A nanobody against a DinB-like protein from Pseudofrankia

The surface this nanobody covers is built mostly from helices, with a loop running beside them. It offers aromatic and aliphatic side chains along with charged ones, chiefly arginines, and belongs to a DinB-like domain-containing protein from Pseudofrankia. Every structure and binding outcome described here is a computed prediction, not a measurement.

Target sequence: MFPDQAAQPTPSGETQARLMAELNSVRADFHELVATIREKDWERRPPGSEWTVRQIMYHLAMGQELFASGLGGARRSLSFTPPVTVGNRINNVMTVWGARRADGASIRRKFDRGHHRLASILSTVQAEEWGNRGVQNFRGRETVESTYGVVRAHFEEHAADVRVVLAEH

Starting nanobody sequence: QVQLQESGGGLVQAGGSLRLSCAASGSISSTYIMGWYRQAPGKEREFVAAILSDGSTEYADSVKGRFTISRDNAKNTVYLQMNSLKPEDTAVYYCAVLDIEDVEFDYWGQGTQVTVSS

Computed backbone of the complex, before any changes:
Amino acid sequence: MFPDQAAQPTPSGETQARLMAELNSVRADFHELVATIREKDWERRPPGSEWTVRQIMYHLAMGQELFASGLGGARRSLSFTPPVTVGNRINNVMTVWGARRADGASIRRKFDRGHHRLASILSTVQAEEWGNRGVQNFRGRETVESTYGVVRAHFEEHAADVRVVLAEH
Amino acid sequence: QVQLQESGGGLVQAGGSLRLSCAASGSISSTYIMGWYRQAPGKEREFVAAILSDGSTEYADSVKGRFTISRDNAKNTVYLQMNSLKPEDTAVYYCAVLDIEDVEFDYWGQGTQVTVSS
């Protein structure tokens, strides 16, 4: 970090390519996971989870769109960012309510909508957009770069629960 | 596209009541959150209340018991009934809709002024 904090860091083309490869890899892993979910598993609840497998997979797909919306929100005046406890309840209601009619095909399509938005933003991001520009989304104050870093972690956190269910038979 | 039109703001004496309305034009999906934020001069915008598509509600601690959020699904309108108003409730009140099935995701109104005189 330079002494002058007004300047935004500009990732190299290598960094952009690495983040794109990671984004594509998460997409591939997501679709592979969906493909392994058996009909009997969709309504099962992983140990310790408040959500069924269907709700978890819907939440992962919703997360891609939320990440993309947060990046877009820096170009609009405001985003809906409630206090943490309220935000957690809102997230739960959106997941439970949104998943009620979802199936594997609709979940794949929803994930891909968010993925393509994230990929488009990453491929066209400008130097002045990368750093600490005050990007505000439902997760708080993320930079453009750090948002892409969260995508893999978000997937792995939830996929681990699903994989426990799949391993039981 | 969703557009939000707020109404019902104004000047009221402390202890009085106002009812804010937020009419949404356009199509809102079956999975959404509608709510209110407010911003007083020189302060950050703060959450006030939300109503979710399953009908559940959430409130900021500062307004619990005094404010009630409700929804008329036939009119795509959300209301904020504000009772026992205090001078510290003075702010611009913004309506917001979070539609998780929409490409644009979140929509905001222009705001309506509420002024509570002592």

At the start, the binder's CDR1 and CDR2 loops lie along the target helix carrying Ile90, Val93, Met94 and Trp97. Its framework residues Tyr37, Phe47 and Trp108 cover the target loop around Phe80, while CDR3 forms salt bridges with the target's Arg76, Lys110 and Arg113. Each step substitutes binder residues in the running best, which is initially this starting design.

Step 1. What happens when Leu52Val shortens a side chain in CDR2?

Result: The variant is predicted to bind worse, so Leu52 stays. Leucine rests against the target's Ile90 and Val93, whereas valine reaches only Val93, probably leaving this hydrophobic patch less well covered. The binder's Lys64 also ends up near the target's Arg89, a like charge.

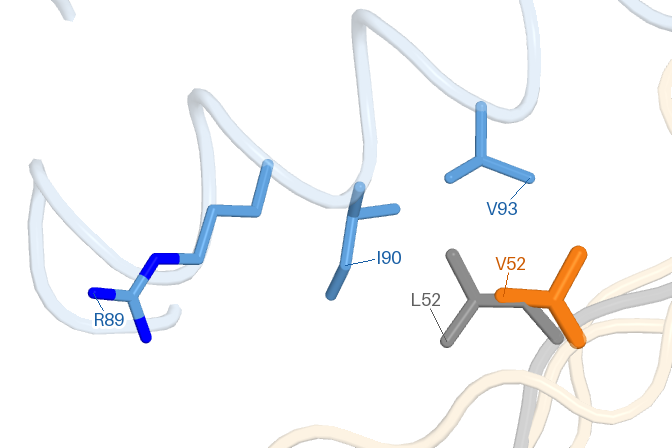
Leu52Val is shown with target Arg89, Ile90 and Val93, the old side chain in gray, the new one in orange and the target's residues in blue. Only one of the repeated predictions is pictured each time, with dashes for its possible hydrogen bonds; the description keeps to bonds found in a majority of the models.

Step 2. How does Ala96Val, at the base of CDR3, affect the design?

Result: Predicted binding is about the same, and the substitution is not kept. Alanine has no steady target contact here, while the larger valine meets the target's Phe80. The salt bridge from binder Asp106 to target Arg76 disappears, which may offset that gain.

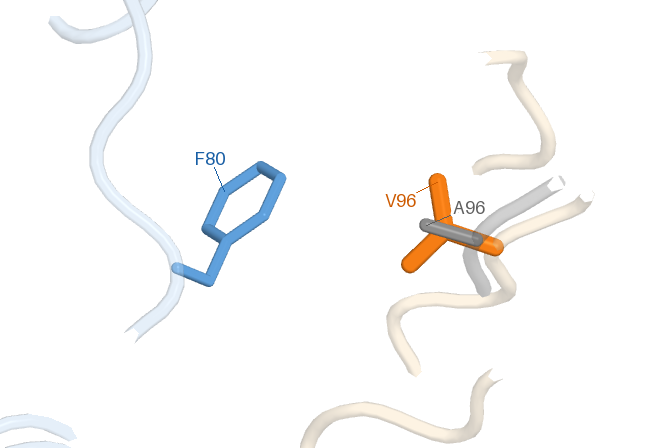
Ala96Val is shown beside target Phe80.

Step 3. What follows from pairing Ser53Gly in CDR2 with Asp106His in CDR3?

Result: This pair is predicted to bind worse and is dropped. Glycine gives up serine's hydrogen bond and side-chain contact with target Trp97. Histidine only grazes target Ser69 and Arg76, without the negative charge that let aspartate pair with that arginine. The binder shifts, gaining some CDR3 contacts and losing others there and along the Trp97 helix. Either substitution could be responsible.

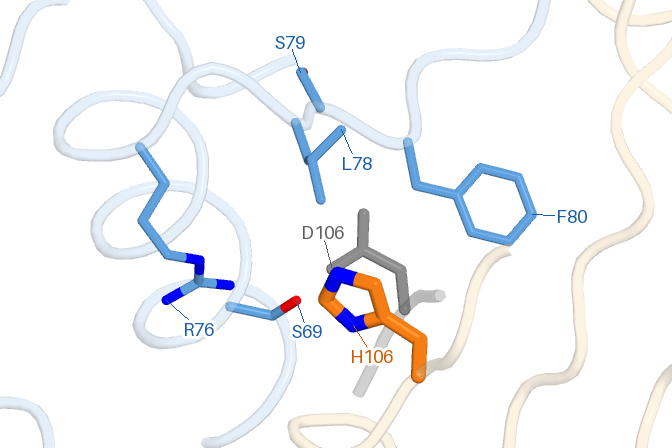
Asp106His is shown with target Ser69, Arg76, Leu78, Ser79 and Phe80.

Step 4. Does Asp54Met, which puts a nonpolar side chain in place of a CDR2 charge, alter the prediction?

Result: Binding is predicted to be essentially unchanged, and Asp54 remains. Both side chains lie against target Val93 and Trp97, so methionine finds no new partner. Elsewhere, binder Glu58 gains contact with target Ile90, but binder Ser30 and Ser53 engage target Trp97 less.

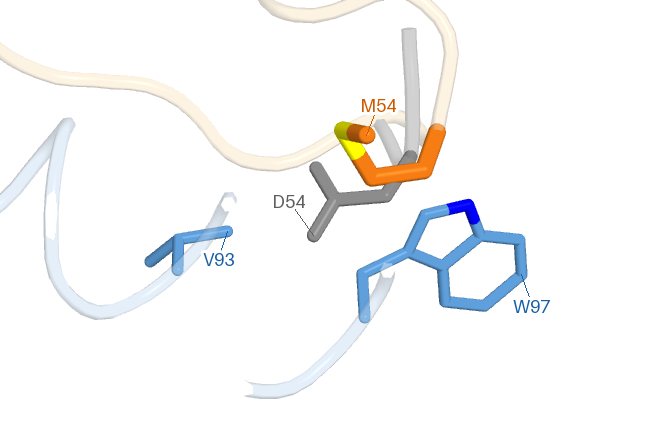
Asp54Met is shown with target Val93 and Trp97, the old binder superimposed on the new pose.

Step 5. What does Ser53Pro do in CDR2?

Result: The design is predicted to bind better and becomes the running best. Proline still lies against target Trp97, although serine's hydrogen bond is gone. Its ring suits an aromatic neighbor and restricts the backbone, which may steady the loop. The binder also shifts, so that its Glu101 gains backbone hydrogen bonds with target Lys110 and Arg113 while some contacts elsewhere lapse. The benefit may therefore not be purely local.

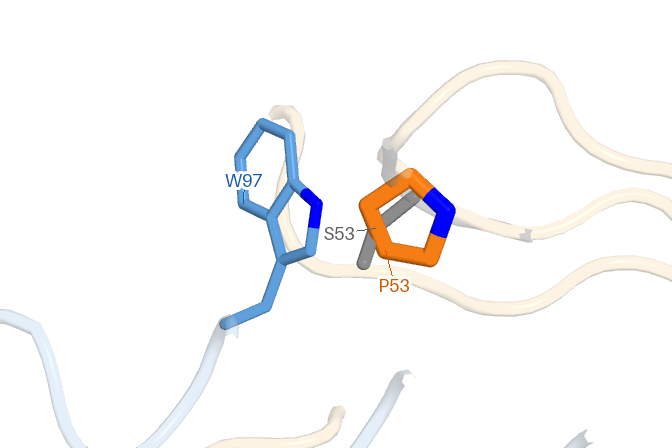
Ser53Pro is shown beside target Trp97.

Step 6. With Pro53 in place, how does the neighboring Leu52Ile fare?

Result: It is predicted to bind worse, and leucine is retained. Isoleucine keeps target Val93 but loses Ile90, just as valine does, and several CDR3 contacts change too. Both replacements branch close to the backbone. Since isoleucine is as large as leucine, the likely lesson is that shape determines whether this position spans both target residues.

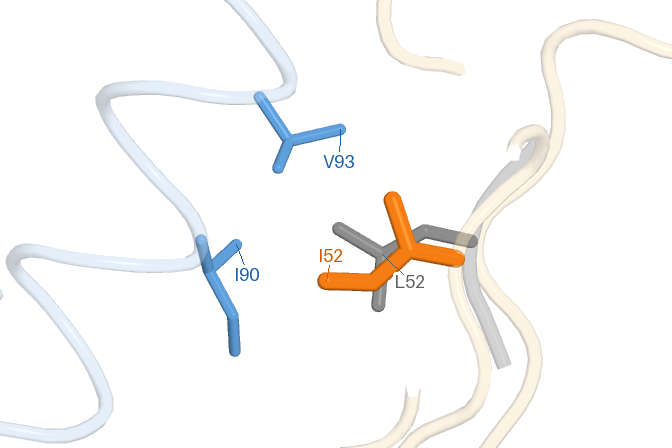
Leu52Ile is shown with target Ile90 and Val93.

Step 7. What comes of Ile33Val in CDR1 together with Asp54Trp in CDR2?

Result: Worse binding is predicted, so neither is carried forward. Position 33 trades target Met94 for Ile90, and tryptophan meets the same target Val93 and Trp97 as aspartate. The binder moves, with its Leu52 leaving target Val93 and its Pro53 leaving target Trp97, which CDR3 now touches. The bulky indole may be displacing its neighbors, though this step alone cannot separate the substitutions.

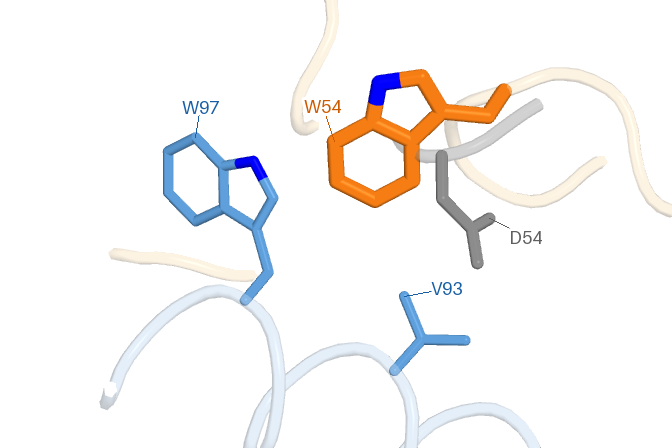
Asp54Trp is shown with target Val93 and Trp97.

Step 8. What does Ile33Val do by itself?

Result: The variant is predicted to bind about as well as the running best, which stays as it is. Valine keeps isoleucine's contact with target Met94 and adds Phe80. This tolerance points to Asp54Trp, alone or in combination, as the source of the setback in step 7.

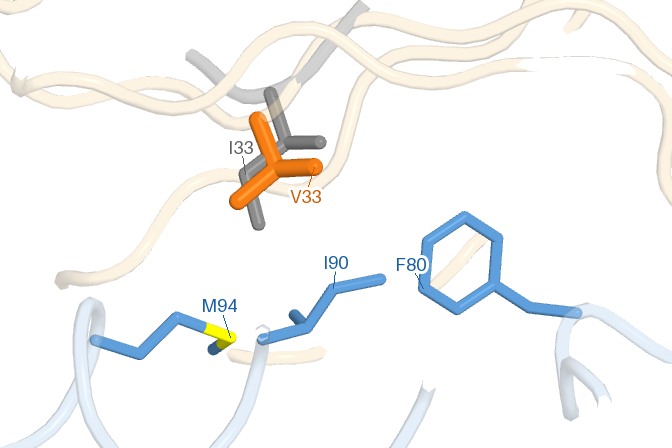
Ile33Val is shown with target Phe80, Ile90 and Met94.

Step 9. How does the design respond to Glu104Ala and Phe105Asn in CDR3?

Result: With both, it is predicted to bind better, and they join the running best. Glutamate touches target Ser69 and forms a salt bridge with Arg117; alanine instead sits against target Glu65 and Arg117. Position 105 only brushes target Arg117 before and after, and binder Tyr37 gains a hydrogen bond to the backbone of target Thr81. Removing a negative charge near target Glu65 might help, as might replacing a little-used aromatic ring with a polar group, but neither substitution can be credited alone.

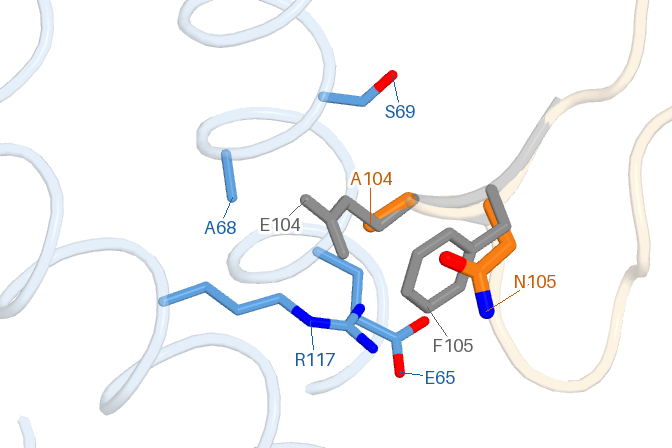
Glu104Ala and Phe105Asn are shown with target Glu65, Ala68, Ser69 and Arg117.

Step 10. What is the effect of Thr31Asp and Tyr32Asp in CDR1, combined with Ile100Phe in CDR3?

Result: The combination is predicted to bind better, and all three are carried forward. Where threonine only skims target Trp97 and Arg100, Asp31 forms a hydrogen bond to Trp97. Position 32 has no steady target contact in either form. Phenylalanine extends isoleucine's contact with target Met94 to Trp97 and Gly98, plausibly because glycine leaves room on the helix for a flat ring. Binder Asn105 also gains a hydrogen bond to target Arg117. Each substitution's share of the gain is uncertain.

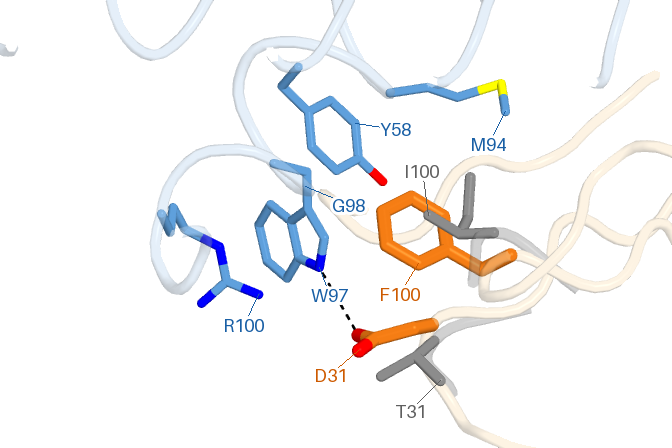
Ile100Phe and Thr31Asp are shown with target Tyr58, Met94, Trp97, Gly98 and Arg100.

Step 11. What happens when Ala50Tyr adds an aromatic ring to CDR2?

Result: The nanobody is predicted to bind worse, so Ala50 stays. Alanine makes only glancing contact with target Phe80 and Ile90, while tyrosine presses against both and against Pro82. The hydrogen bond from binder Asn105 to target Arg117 is lost. One reading is that the ring is too large for this space and disturbs the fit elsewhere, despite its added contacts.

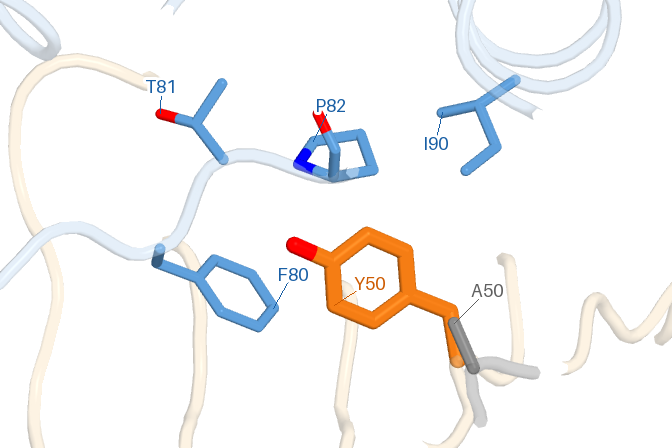
Ala50Tyr is shown with target Phe80, Thr81, Pro82 and Ile90.

Step 12. How do Pro53Leu in CDR2 and Val103Tyr in CDR3 fare together?

Result: This design is predicted to bind far worse and is discarded. Leucine adds target Val93 to proline's contact with Trp97. Tyrosine keeps valine's contacts with target Glu65, Leu66 and Met94, reaches Met62 and Lys110, and hydrogen bonds to Tyr58, while its backbone hydrogen bond moves from target Glu65 to Ser69. Binder Phe100, however, loses target Met94. Crowding by tyrosine or the loss of proline's rigidity could be at fault, but the contacts do not explain so large a drop.

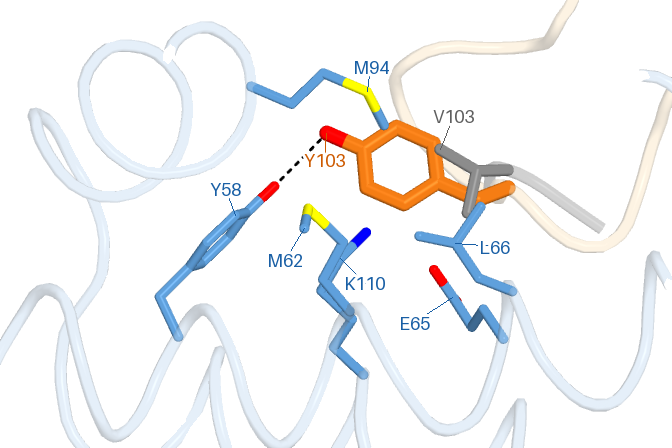
Val103Tyr is shown with target Tyr58, Met62, Glu65, Leu66, Met94 and Lys110.

Step 13. What does Ile33Leu, which moves a side-chain branch in CDR1, change?

Result: Predicted binding holds about level, and Ile33 remains. Leucine touches the same target Phe80 and Met94, and a new salt bridge from binder Asp31 to target Arg101 brings no clear benefit. With step 8, this suggests that position 33 accepts several aliphatic shapes.

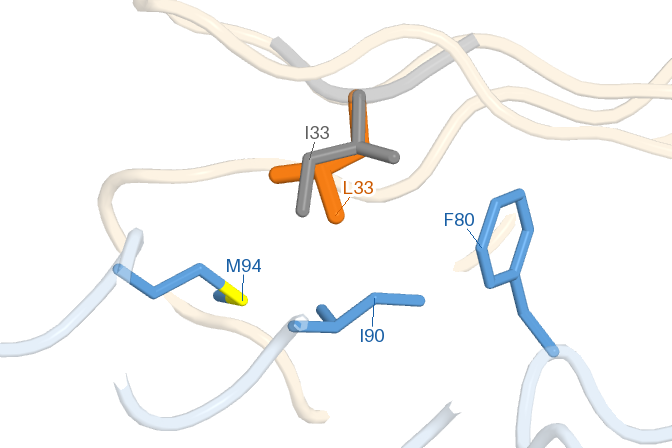
Ile33Leu is shown with target Phe80, Ile90 and Met94.

Step 14. What follows from Glu58Asp in CDR2 along with Asp102Leu in CDR3?

Result: Far worse binding is predicted, and the running best is unchanged. The shorter Asp58 keeps the salt bridge to target Arg89 but no longer rests against that residue or Val86. Leucine cannot form Asp102's salt bridges with target Arg113 and Arg117; the binder adopts a different pose, with Leu102 against target Phe80 and Ile90. Those bridges may anchor CDR3 despite the like charge of target Glu65 nearby, although Glu58Asp could contribute to the loss.

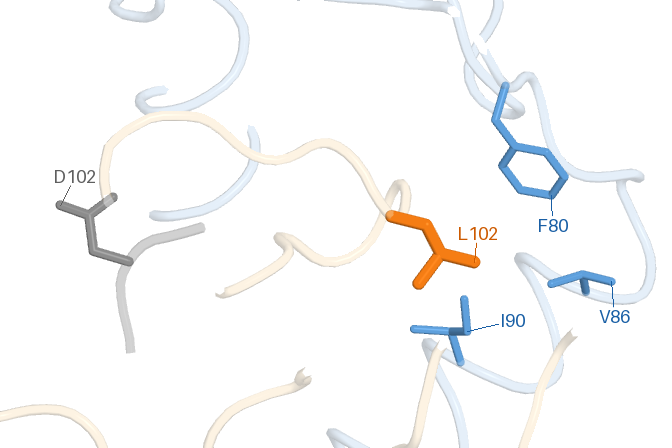
Asp102Leu is shown with target Phe80, Val86 and Ile90, the old binder superimposed on the new pose.

Step 15. How does Val97Asn, near the start of CDR3, affect the prediction?

Result: The variant is predicted to bind much as before and is not adopted. Neither side chain makes steady contact with the target, which probably explains why the change in polarity matters little.

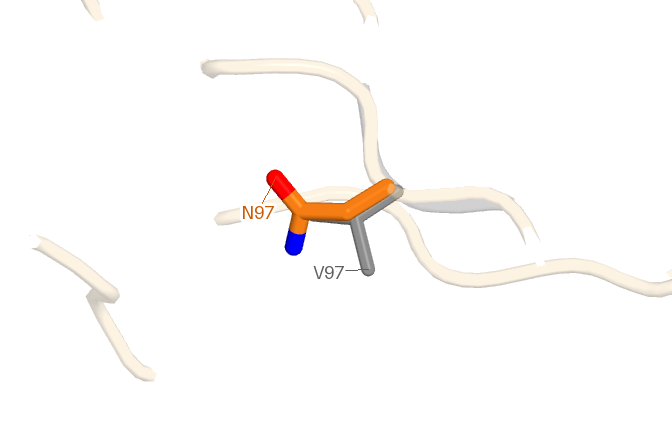
Val97Asn is shown with no target residue near enough to draw.

Step 16. What happens when Phe100Val puts a small branched side chain in CDR3?

Result: The design is predicted to bind worse, so Phe100 stays. The ring's contacts with target Met94, Trp97 and Gly98 give way to faint ones with Tyr58 and Lys110, and binder Asn105 loses its hydrogen bond to target Arg117. Binder Asp31 settles against target Trp97 and pairs with Arg100, apparently without compensating. Valine seems too short to cover this stretch of helix.

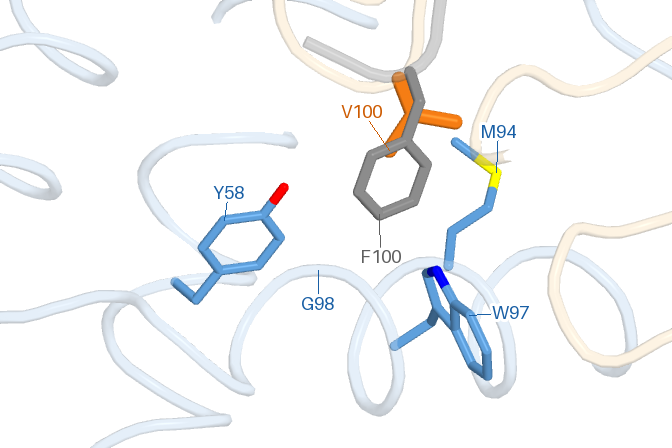
Phe100Val is shown with target Tyr58, Met94, Trp97 and Gly98.

The overall best is the design from step 10, carrying Thr31Asp, Tyr32Asp, Ser53Pro, Ile100Phe, Glu104Ala and Phe105Asn. It is predicted to bind far better than the starting nanobody, and its interface is modelled with confidence.

Final nanobody sequence: QVQLQESGGGLVQAGGSLRLSCAASGSISSDDIMGWYRQAPGKEREFVAAILPDGSTEYADSVKGRFTISRDNAKNTVYLQMNSLKPEDTAVYYCAVLDFEDVANDYWGQGTQVTVSS

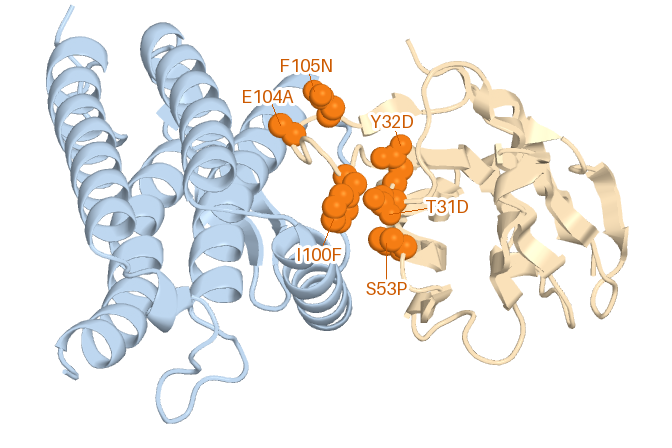
The whole final complex is shown with the target in pale blue, the binder in pale orange and the side chains that differ from the start as orange spheres.

The predictions favor a binder that fits closely along the target helix from Ile90 to Gly98. On the binder, that means leucine at 52, proline at 53 and phenylalanine at 100, with more freedom among aliphatic residues at 33. Around the target's Phe80 loop, the binder's Tyr37, Phe47, Leu98 and Trp108 supply nonpolar contact, although no step tests them.

Around these patches, the favored design sets binder Glu58 against target Arg89, binder Asp102 against target Arg113 and Arg117, and binder Asp106 against target Arg76. Support for these acidic residues comes from combined substitutions, as it does for the binder's Asp31, Asp32, Val103, Ala104 and Asn105.

The predictions disfavor valine or isoleucine at binder position 52, valine at 100 and tyrosine at 50, and less certainly tryptophan at 54 and tyrosine at 103. On this surface, added bulk appears to help only when it leaves the rest of the interface in place.